# Shaping a nanobody against HPr

A glutamate projects from a helix of the phosphocarrier protein HPr, our target, and the starting nanobody gathers a threonine, an arginine and a phenylalanine around it. The rest of the site spreads over that helix, a neighbouring one, a strand and the C-terminal tail. Every structure and binding outcome here comes from a prediction model, and none is measured in the lab.

The target sequence: MSEATRTVTVASSSGLHARPASLFVQTVTASGHQVTIAKGDKSVNAASILGLLGLGVNTGDEVVLTVSGDDAETTADSLVEFLTTDHDVA

The starting nanobody: QVQLQESGGGLVQAGGSLRLSCAVSGSIFSRSTMGWYRQAPGKQREFVASIFIHGVARYRDSVKGRFTISRDNAKNTVYLQMNSLKPEDTAVYYCNARVRDSSRRYGFEDYWGQGTQVTVSS

Predicted complex (target, then binder):
Amino acid sequence: MSEATRTVTVASSSGLHARPASLFVQTVTASGHQVTIAKGDKSVNAASILGLLGLGVNTGDEVVLTVSGDDAETTADSLVEFLTTDHDVA
Amino acid sequence: QVQLQESGGGLVQAGGSLRLSCAVSGSIFSRSTMGWYRQAPGKQREFVASIFIHGVARYRDSVKGRFTISRDNAKNTVYLQMNSLKPEDTAVYYCNARVRDSSRRYGFEDYWGQGTQVTVSS
């Protein structure tokens, strides 16, 4: 069982709210990995839309991802790409 | 060596459909976000659609509902189903593979195909 940790600055103009939050949760769920996202002292299950919204992640905030399971590095890299993509740009 | 080969372009009347394919040689497909971009003459290349490694897709607003990106990881192939085509969809369509460059904290490497022409006549 492997674990990957990534520190990433959120680039999406809406942060992790509304559509970006929904897409992030879908990506985490589709990966089949256990994923934790943390901001400061707060840590939540990244597959929980309510937990994610309660974390209050804004543009420019730094978050820490922790991904557990086989091939966790690949999923972690994909989630970093997600968080550094501005999903609000048309 | 990584190579991306697009196919499926052509001439179609407005309202018609085309399906683009992009086959990826090499070992990067399973780690890559796959994408489609397009470029019309005299214009900058623009994003059309992308699909993350676990199947979540994003679309340019003007194609949402008309275009569907999908990936077949067993065949190392990404597809773009284009329905309800309009003359403004006329462009060269490029396949893109984006993979993590682990030598950089937030670095990614992009690979591009040669492009396939899509022409939509009115």

Residues are numbered sequentially along each chain, without an antibody numbering scheme. Mutations are always in the binder. Each candidate is built on and compared with the baseline, the best design so far.

1. How does p.Arg98Trp with p.Phe108His look for binding? Poor: predicted binding deteriorates. In the baseline, both CDR3 residues lie against the target's Glu81, and Phe108 also covers its Val80. The pair removes a positive charge beside the glutamate and makes the ring over the valine more polar. Either could matter, but the model cannot place this candidate reliably, so its contacts are unknown.

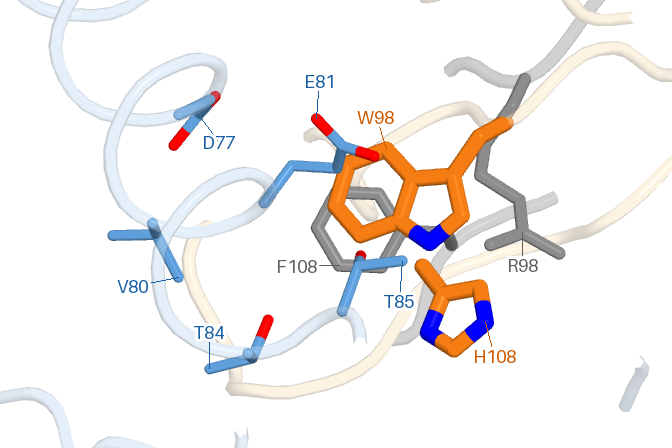
The p.Arg98Trp and p.Phe108His mutations near target Val80, Glu81 and Thr84, with old side chains in gray, new ones in orange and target residues in blue. Only one of the repeated predictions is pictured each time, with dashes for its possible hydrogen bonds; the text counts only contacts that most of the models share.

2. Do p.Thr33Asn, p.Ile53Met and p.Arg100Lys give better affinity than the baseline? No, predicted affinity is far poorer. Originally, Thr33 in CDR1 hydrogen-bonds to target Glu81, Ile53 in CDR2 rests on target Thr74 and Ser78, and Arg100 in CDR3 forms a salt bridge with target Asp77. Each replacement keeps the broad chemistry but alters shape or reach. No dependable pose emerges, and the loss cannot be pinned on one mutation.

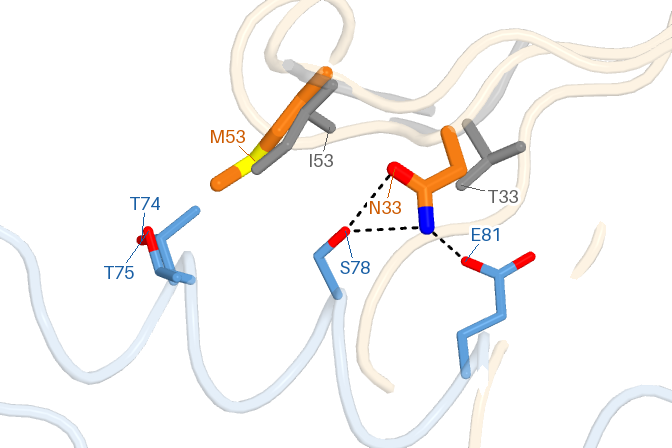
The p.Ile53Met and p.Thr33Asn mutations beside target Thr74, Ser78 and Glu81.

3. Does p.Tyr59Arg reduce affinity? No, predicted affinity seems steady. Neither side chain at this CDR2 position keeps a lasting hold on the target, which probably explains the indifference. Elsewhere, binder Arg60 reaches target Ala90 and binder Arg105 reaches target Thr7, to no evident benefit. Tyr59 stays.

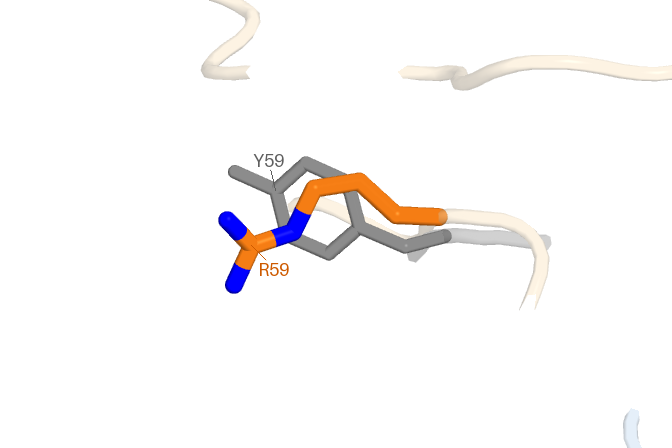
The p.Tyr59Arg mutation, with no target residue near enough to draw.

4. How is binding affected by p.Phe108Leu? Negatively, in the prediction. The phenylalanine spans target Val80 and Glu81, whereas leucine only grazes Glu81. Binder Tyr106 also loses touch with target Val8. Leucine is still hydrophobic, so the result suggests that this spot needs the reach or broad face of a ring.

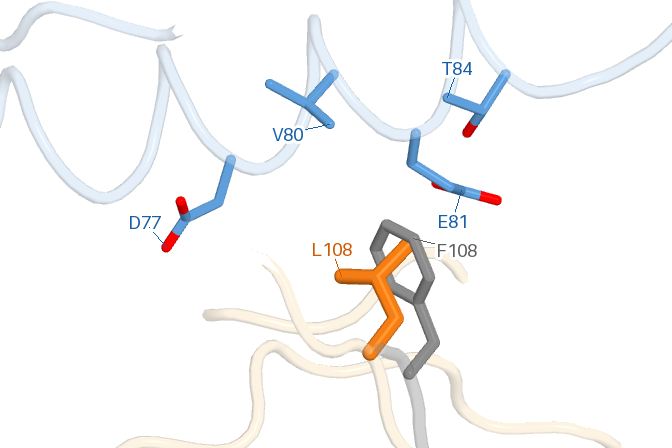
The p.Phe108Leu mutation beside target Val80 and Glu81.

5. Is the combination of p.Ile53Tyr, p.Tyr106Val and p.Phe108Val favourable or unfavourable? Strongly unfavourable for predicted binding. A bulky ring replaces the isoleucine against target Thr74 and Ser78. Small valines replace the CDR3 aromatics that cover the target's strand at Thr7 and Val8 and its helix at Val80 and Glu81. Crowding in one place and gaps in another are plausible, though the pose is too uncertain to tell.

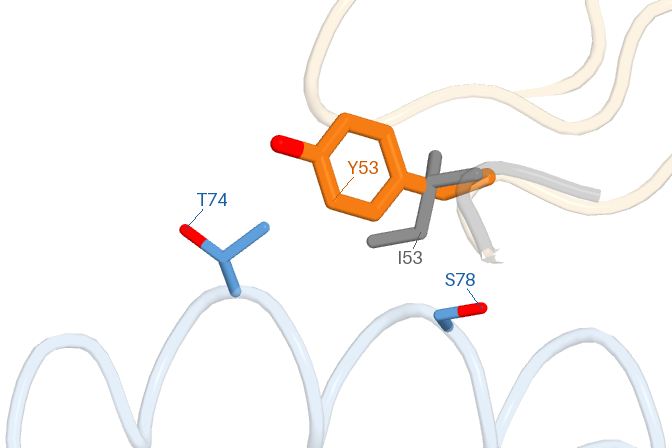
The p.Ile53Tyr mutation beside target Thr74 and Ser78.

6. How does p.His54Asn look for binding? Very poor: modelled binding deteriorates sharply. This CDR2 histidine sits where the target's helices meet, touching Ala30, Ser31 and Thr75 and hydrogen-bonding to Thr75. Asparagine can also make hydrogen bonds, but it is smaller and has no ring. The model finds no convincing placement, so it is only an inference that filling this space is what counts.

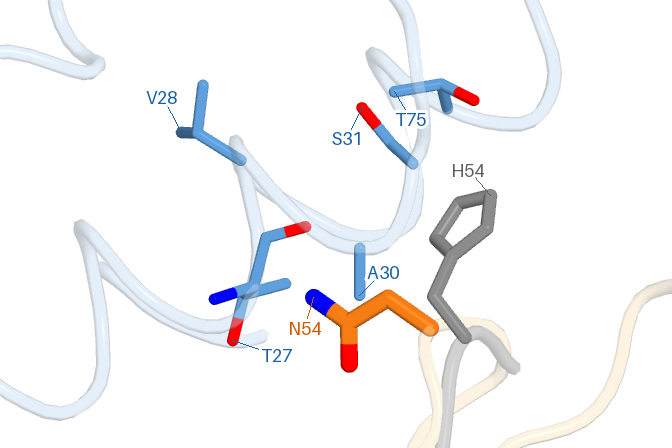
The p.His54Asn variant laid onto the baseline's pose, near target Ala30, Ser31 and Thr75.

7. Does p.Tyr106Gln give better affinity than the baseline? Yes, predicted affinity is better. The tyrosine lies along target Thr7 and Val8, hydrogen-bonding to the backbone of Thr7 and Thr9. Glutamine keeps the Thr9 backbone bond and nestles against Val8, Thr9 and Thr84, while binder Arg60 picks up target Ala90. A flexible amide may suit this polar strand edge better than a rigid ring does. This candidate becomes the baseline.

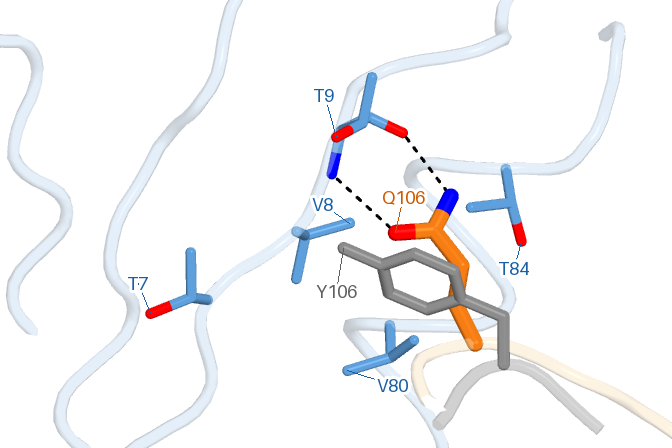
The p.Tyr106Gln mutation among target Thr7, Val8, Thr9 and Thr84.

8. Does p.Arg98Tyr with p.Phe108His reduce affinity? Yes, predicted affinity seems to fall steeply. Once again the binder's arginine beside target Glu81 gives way to an aromatic, histidine replaces the phenylalanine over target Val80, and the pose is unresolved. Since this candidate shares p.Phe108His with the first, neither shows whether Arg98 itself is essential.

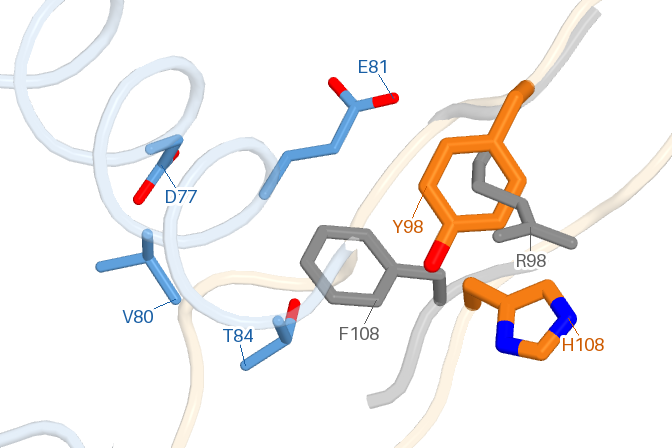
The p.Phe108His and p.Arg98Tyr mutations near target Asp77, Val80 and Glu81.

9. How is binding affected by p.Arg100His? Negatively, according to the model. Histidine still touches target Asp77 but gives up the arginine's salt bridge to it. The swap also removes a like-charge encounter with target Arg6, and binder Asp61 gains a salt bridge with target Arg19. On this baseline, those changes apparently fail to make up for the lost pairing.

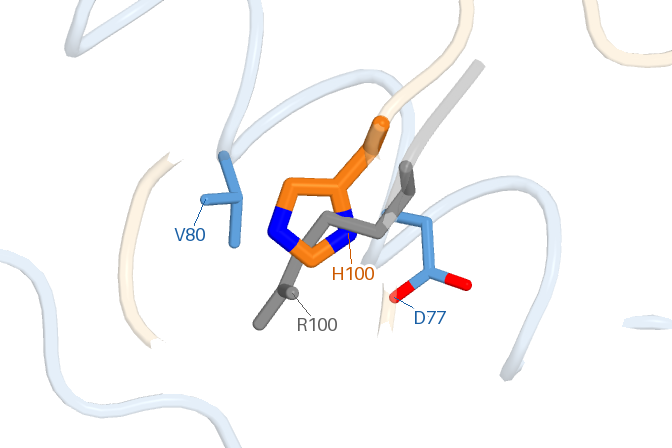
The p.Arg100His mutation beside target Asp77 and Val80.

10. Is p.Thr33Leu favourable or unfavourable? Unfavourable for predicted binding. Leucine stays against target Glu81 but cannot supply the threonine's hydrogen bond. The likely cost is covering a carboxylate with hydrocarbon while taking away its polar partner.

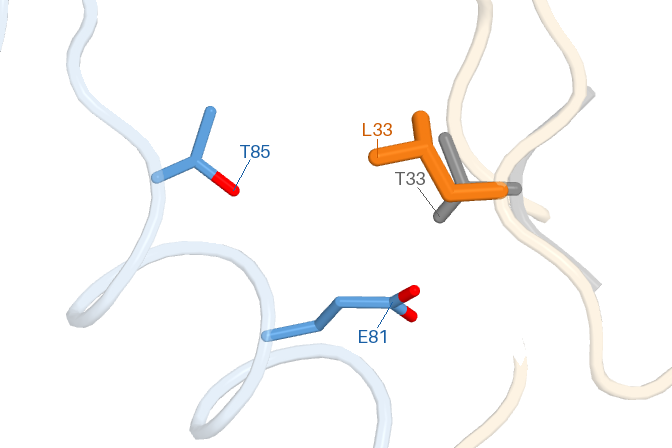
The p.Thr33Leu mutation beside target Glu81 and Thr85.

11. How does p.Arg58Ile with p.Arg105Pro look for binding? Unremarkable, with predicted binding essentially unchanged. In CDR2, a hydrogen bond to target His87 becomes a nonpolar contact with the same residue. In CDR3, proline gives up the arginine's contact with target Thr7 and its salt bridge with target Glu62. Binder Phe47 gains target Val89, while Gln106 leaves target Thr84. Either these arginines contribute little or the gains and losses cancel, and the baseline stands.

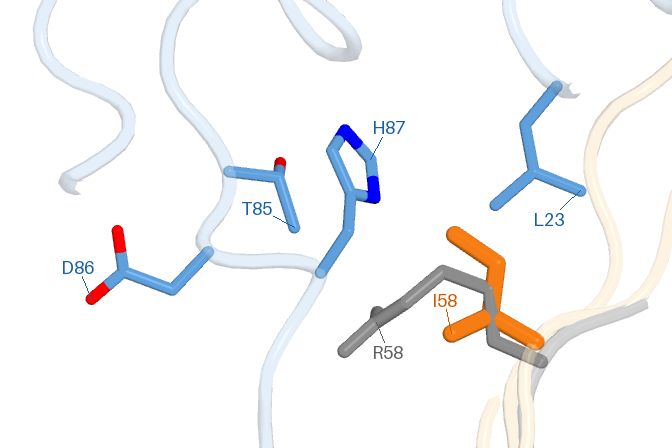
The p.Arg58Ile mutation near target Leu23 and His87.

12. Does p.Ile53Arg give better affinity than the baseline? No, predicted affinity is far poorer. Arginine keeps the contacts with target Thr74 and Ser78, and adds a salt bridge to Asp71 and a hydrogen bond to Thr75. Binder Phe47 and Asp61 also reach the target's tail, though binder His54 loses its own bond to Thr75. These contacts do not explain so large a drop. Perhaps a long, charged side chain is costly to accommodate here.

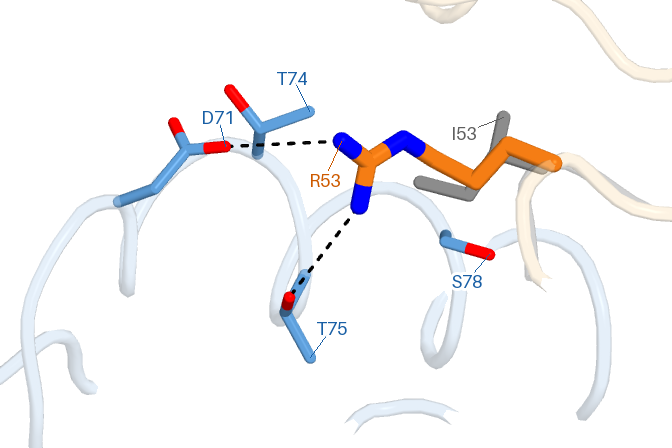
The p.Ile53Arg mutation among target Asp71, Thr74, Thr75 and Ser78.

13. Do p.Phe52Asn, p.Arg58Glu and p.Phe108Tyr reduce affinity? No, predicted affinity seems to increase. In CDR2, Asn52 trades the phenylalanine's contacts with target Glu81, Phe82 and His87 for a hydrogen bond to target Thr27. Glu58 retains a hydrogen bond to target His87, lies against it and Leu23, and forms a salt bridge with Arg19. Tyr108 shifts from target Val80 and Glu81 to Thr84. The neighbours adjust too: His54 moves its hydrogen bond from target Thr75 to Ser78, Arg100 reaches target Val80, and Thr33 and Ile53 lose some packing. Matching the charge of Arg19 is an attractive explanation, but no mutation is isolated. All three enter the baseline.

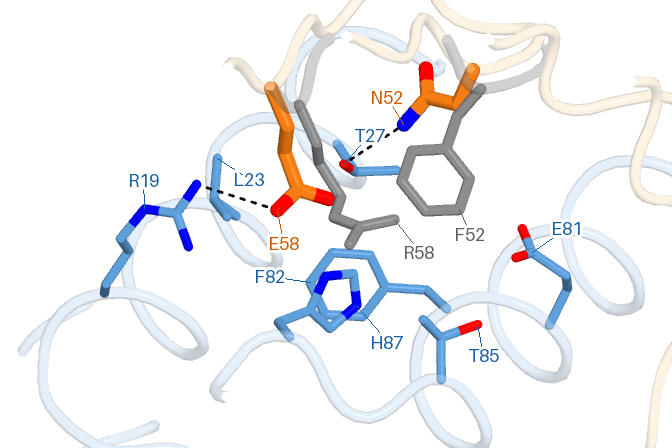
The p.Arg58Glu and p.Phe52Asn mutations near target Arg19, Leu23, Thr27 and His87.

14. How is binding affected by p.His54Phe with p.Arg100His? Positively, the model predicts. Phe54 covers the same target residues as the histidine, Thr27, Ala30, Ser31 and Thr75, without its hydrogen bond to Ser78. That fits the idea that this position mainly needs a ring. His100 gives up the salt bridge to target Asp77 and the proximity to Arg6, and lies across Asp77, Val80 and Glu81. Binder Gln106 adds a hydrogen bond to target Thr9 but leaves Thr84, and Arg105 loses a bond to the target's Thr7 backbone. Because p.Arg100His alone fares worse in candidate 9, Phe54 may be compensating for it, or the altered interface may now suit histidine. Both are carried forward.

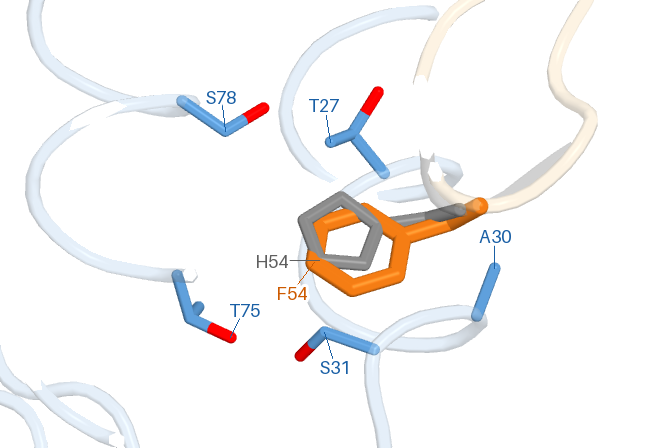
The p.His54Phe mutation among target Thr27, Ala30, Ser31 and Thr75.

15. Is p.Thr33Arg with p.Tyr59Phe favourable or unfavourable? Neither; the prediction looks neutral. Arg33 replaces the hydrogen bond to target Glu81 with a salt bridge and closer packing, while either ring at binder position 59 only brushes target Arg19. Read alongside the leucine result, this suggests that Glu81 benefits from a polar partner, with no clear bonus for charge. The baseline is unchanged.

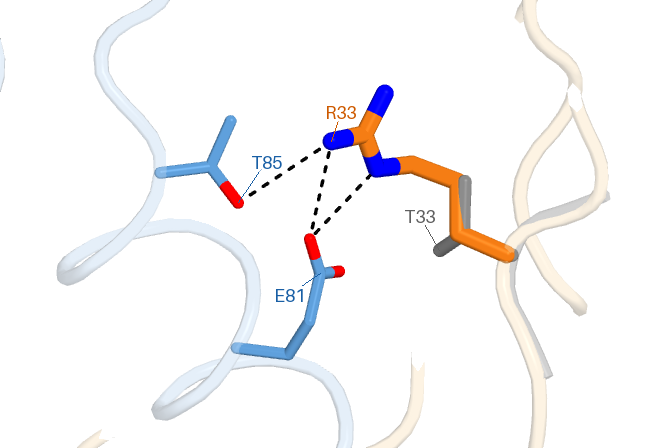
The p.Thr33Arg mutation beside target Glu81 and Thr85.

16. How does p.Val56Tyr look for binding? Very poor: predicted binding deteriorates greatly. The CDR2 valine rests against target Gln26. Tyrosine keeps that contact, adds a hydrogen bond to it and extends to target Leu23, while binder Glu58 loses its packing against target His87. The ring may crowd its neighbour, though the contacts alone hardly account for the size of the loss. Val56 stays.

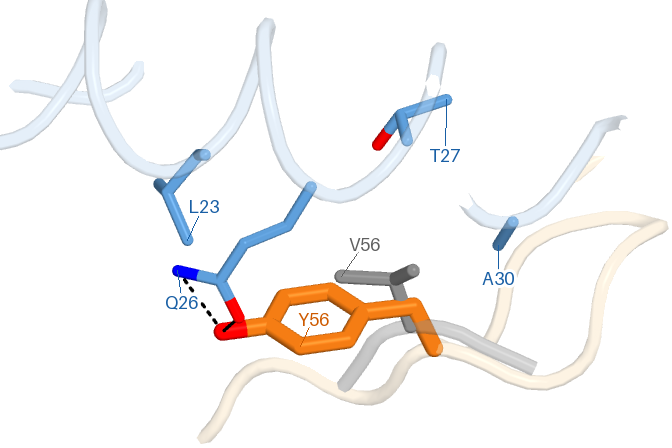
The p.Val56Tyr mutation beside target Leu23, Gln26 and Thr27.

The best design overall is candidate 14, which carries p.Phe52Asn, p.His54Phe, p.Arg58Glu, p.Arg100His, p.Tyr106Gln and p.Phe108Tyr. It is predicted to bind far better than the starting nanobody, and the model is confident of its interface.

Its sequence: QVQLQESGGGLVQAGGSLRLSCAVSGSIFSRSTMGWYRQAPGKQREFVASINIFGVAEYRDSVKGRFTISRDNAKNTVYLQMNSLKPEDTAVYYCNARVHDSSRRQGYEDYWGQGTQVTVSS

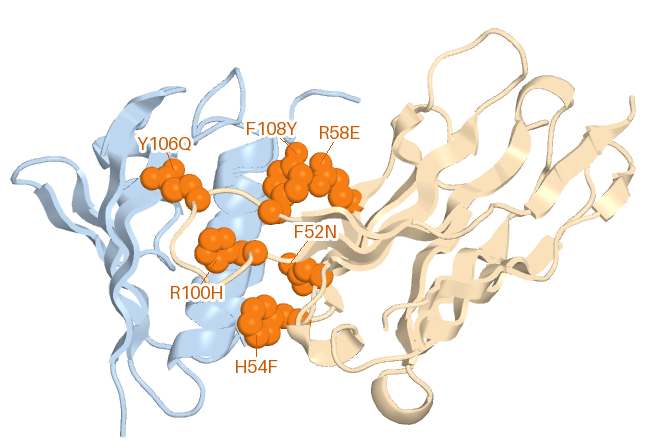
The final complex, with the target in pale blue, the binder in pale orange and the side chains that differ from the start as orange spheres.

So what does HPr want from a binder? In CDR2, the predictions favour a ring at position 54, between target Thr27, Ala30, Ser31 and Thr75, flanked by the compact, nonpolar Ile53 against target Ser78 and Val56 against target Gln26. The best design also offers Asn52 to target Thr27 and Glu58 to target Arg19 and His87, although these are only tested as part of a group.

Around target Glu81, the predictions favour a hydrogen-bond donor at binder position 33, with Arg98 retained alongside, where it also bonds to target Thr85. In CDR3 they favour glutamine at 106 for the target's strand at Thr9, and a large aromatic at 108, where tyrosine lies against target Thr84 and Thr85. Position 100 faces target Asp77 and appears to depend on context, with histidine succeeding only in company.

The changes to avoid, by these predictions, are shrinking the rings at binder positions 54 and 108, putting a purely nonpolar side chain at 33, and forcing long or bulky residues into 53 and 56, even when they offer new salt bridges or hydrogen bonds.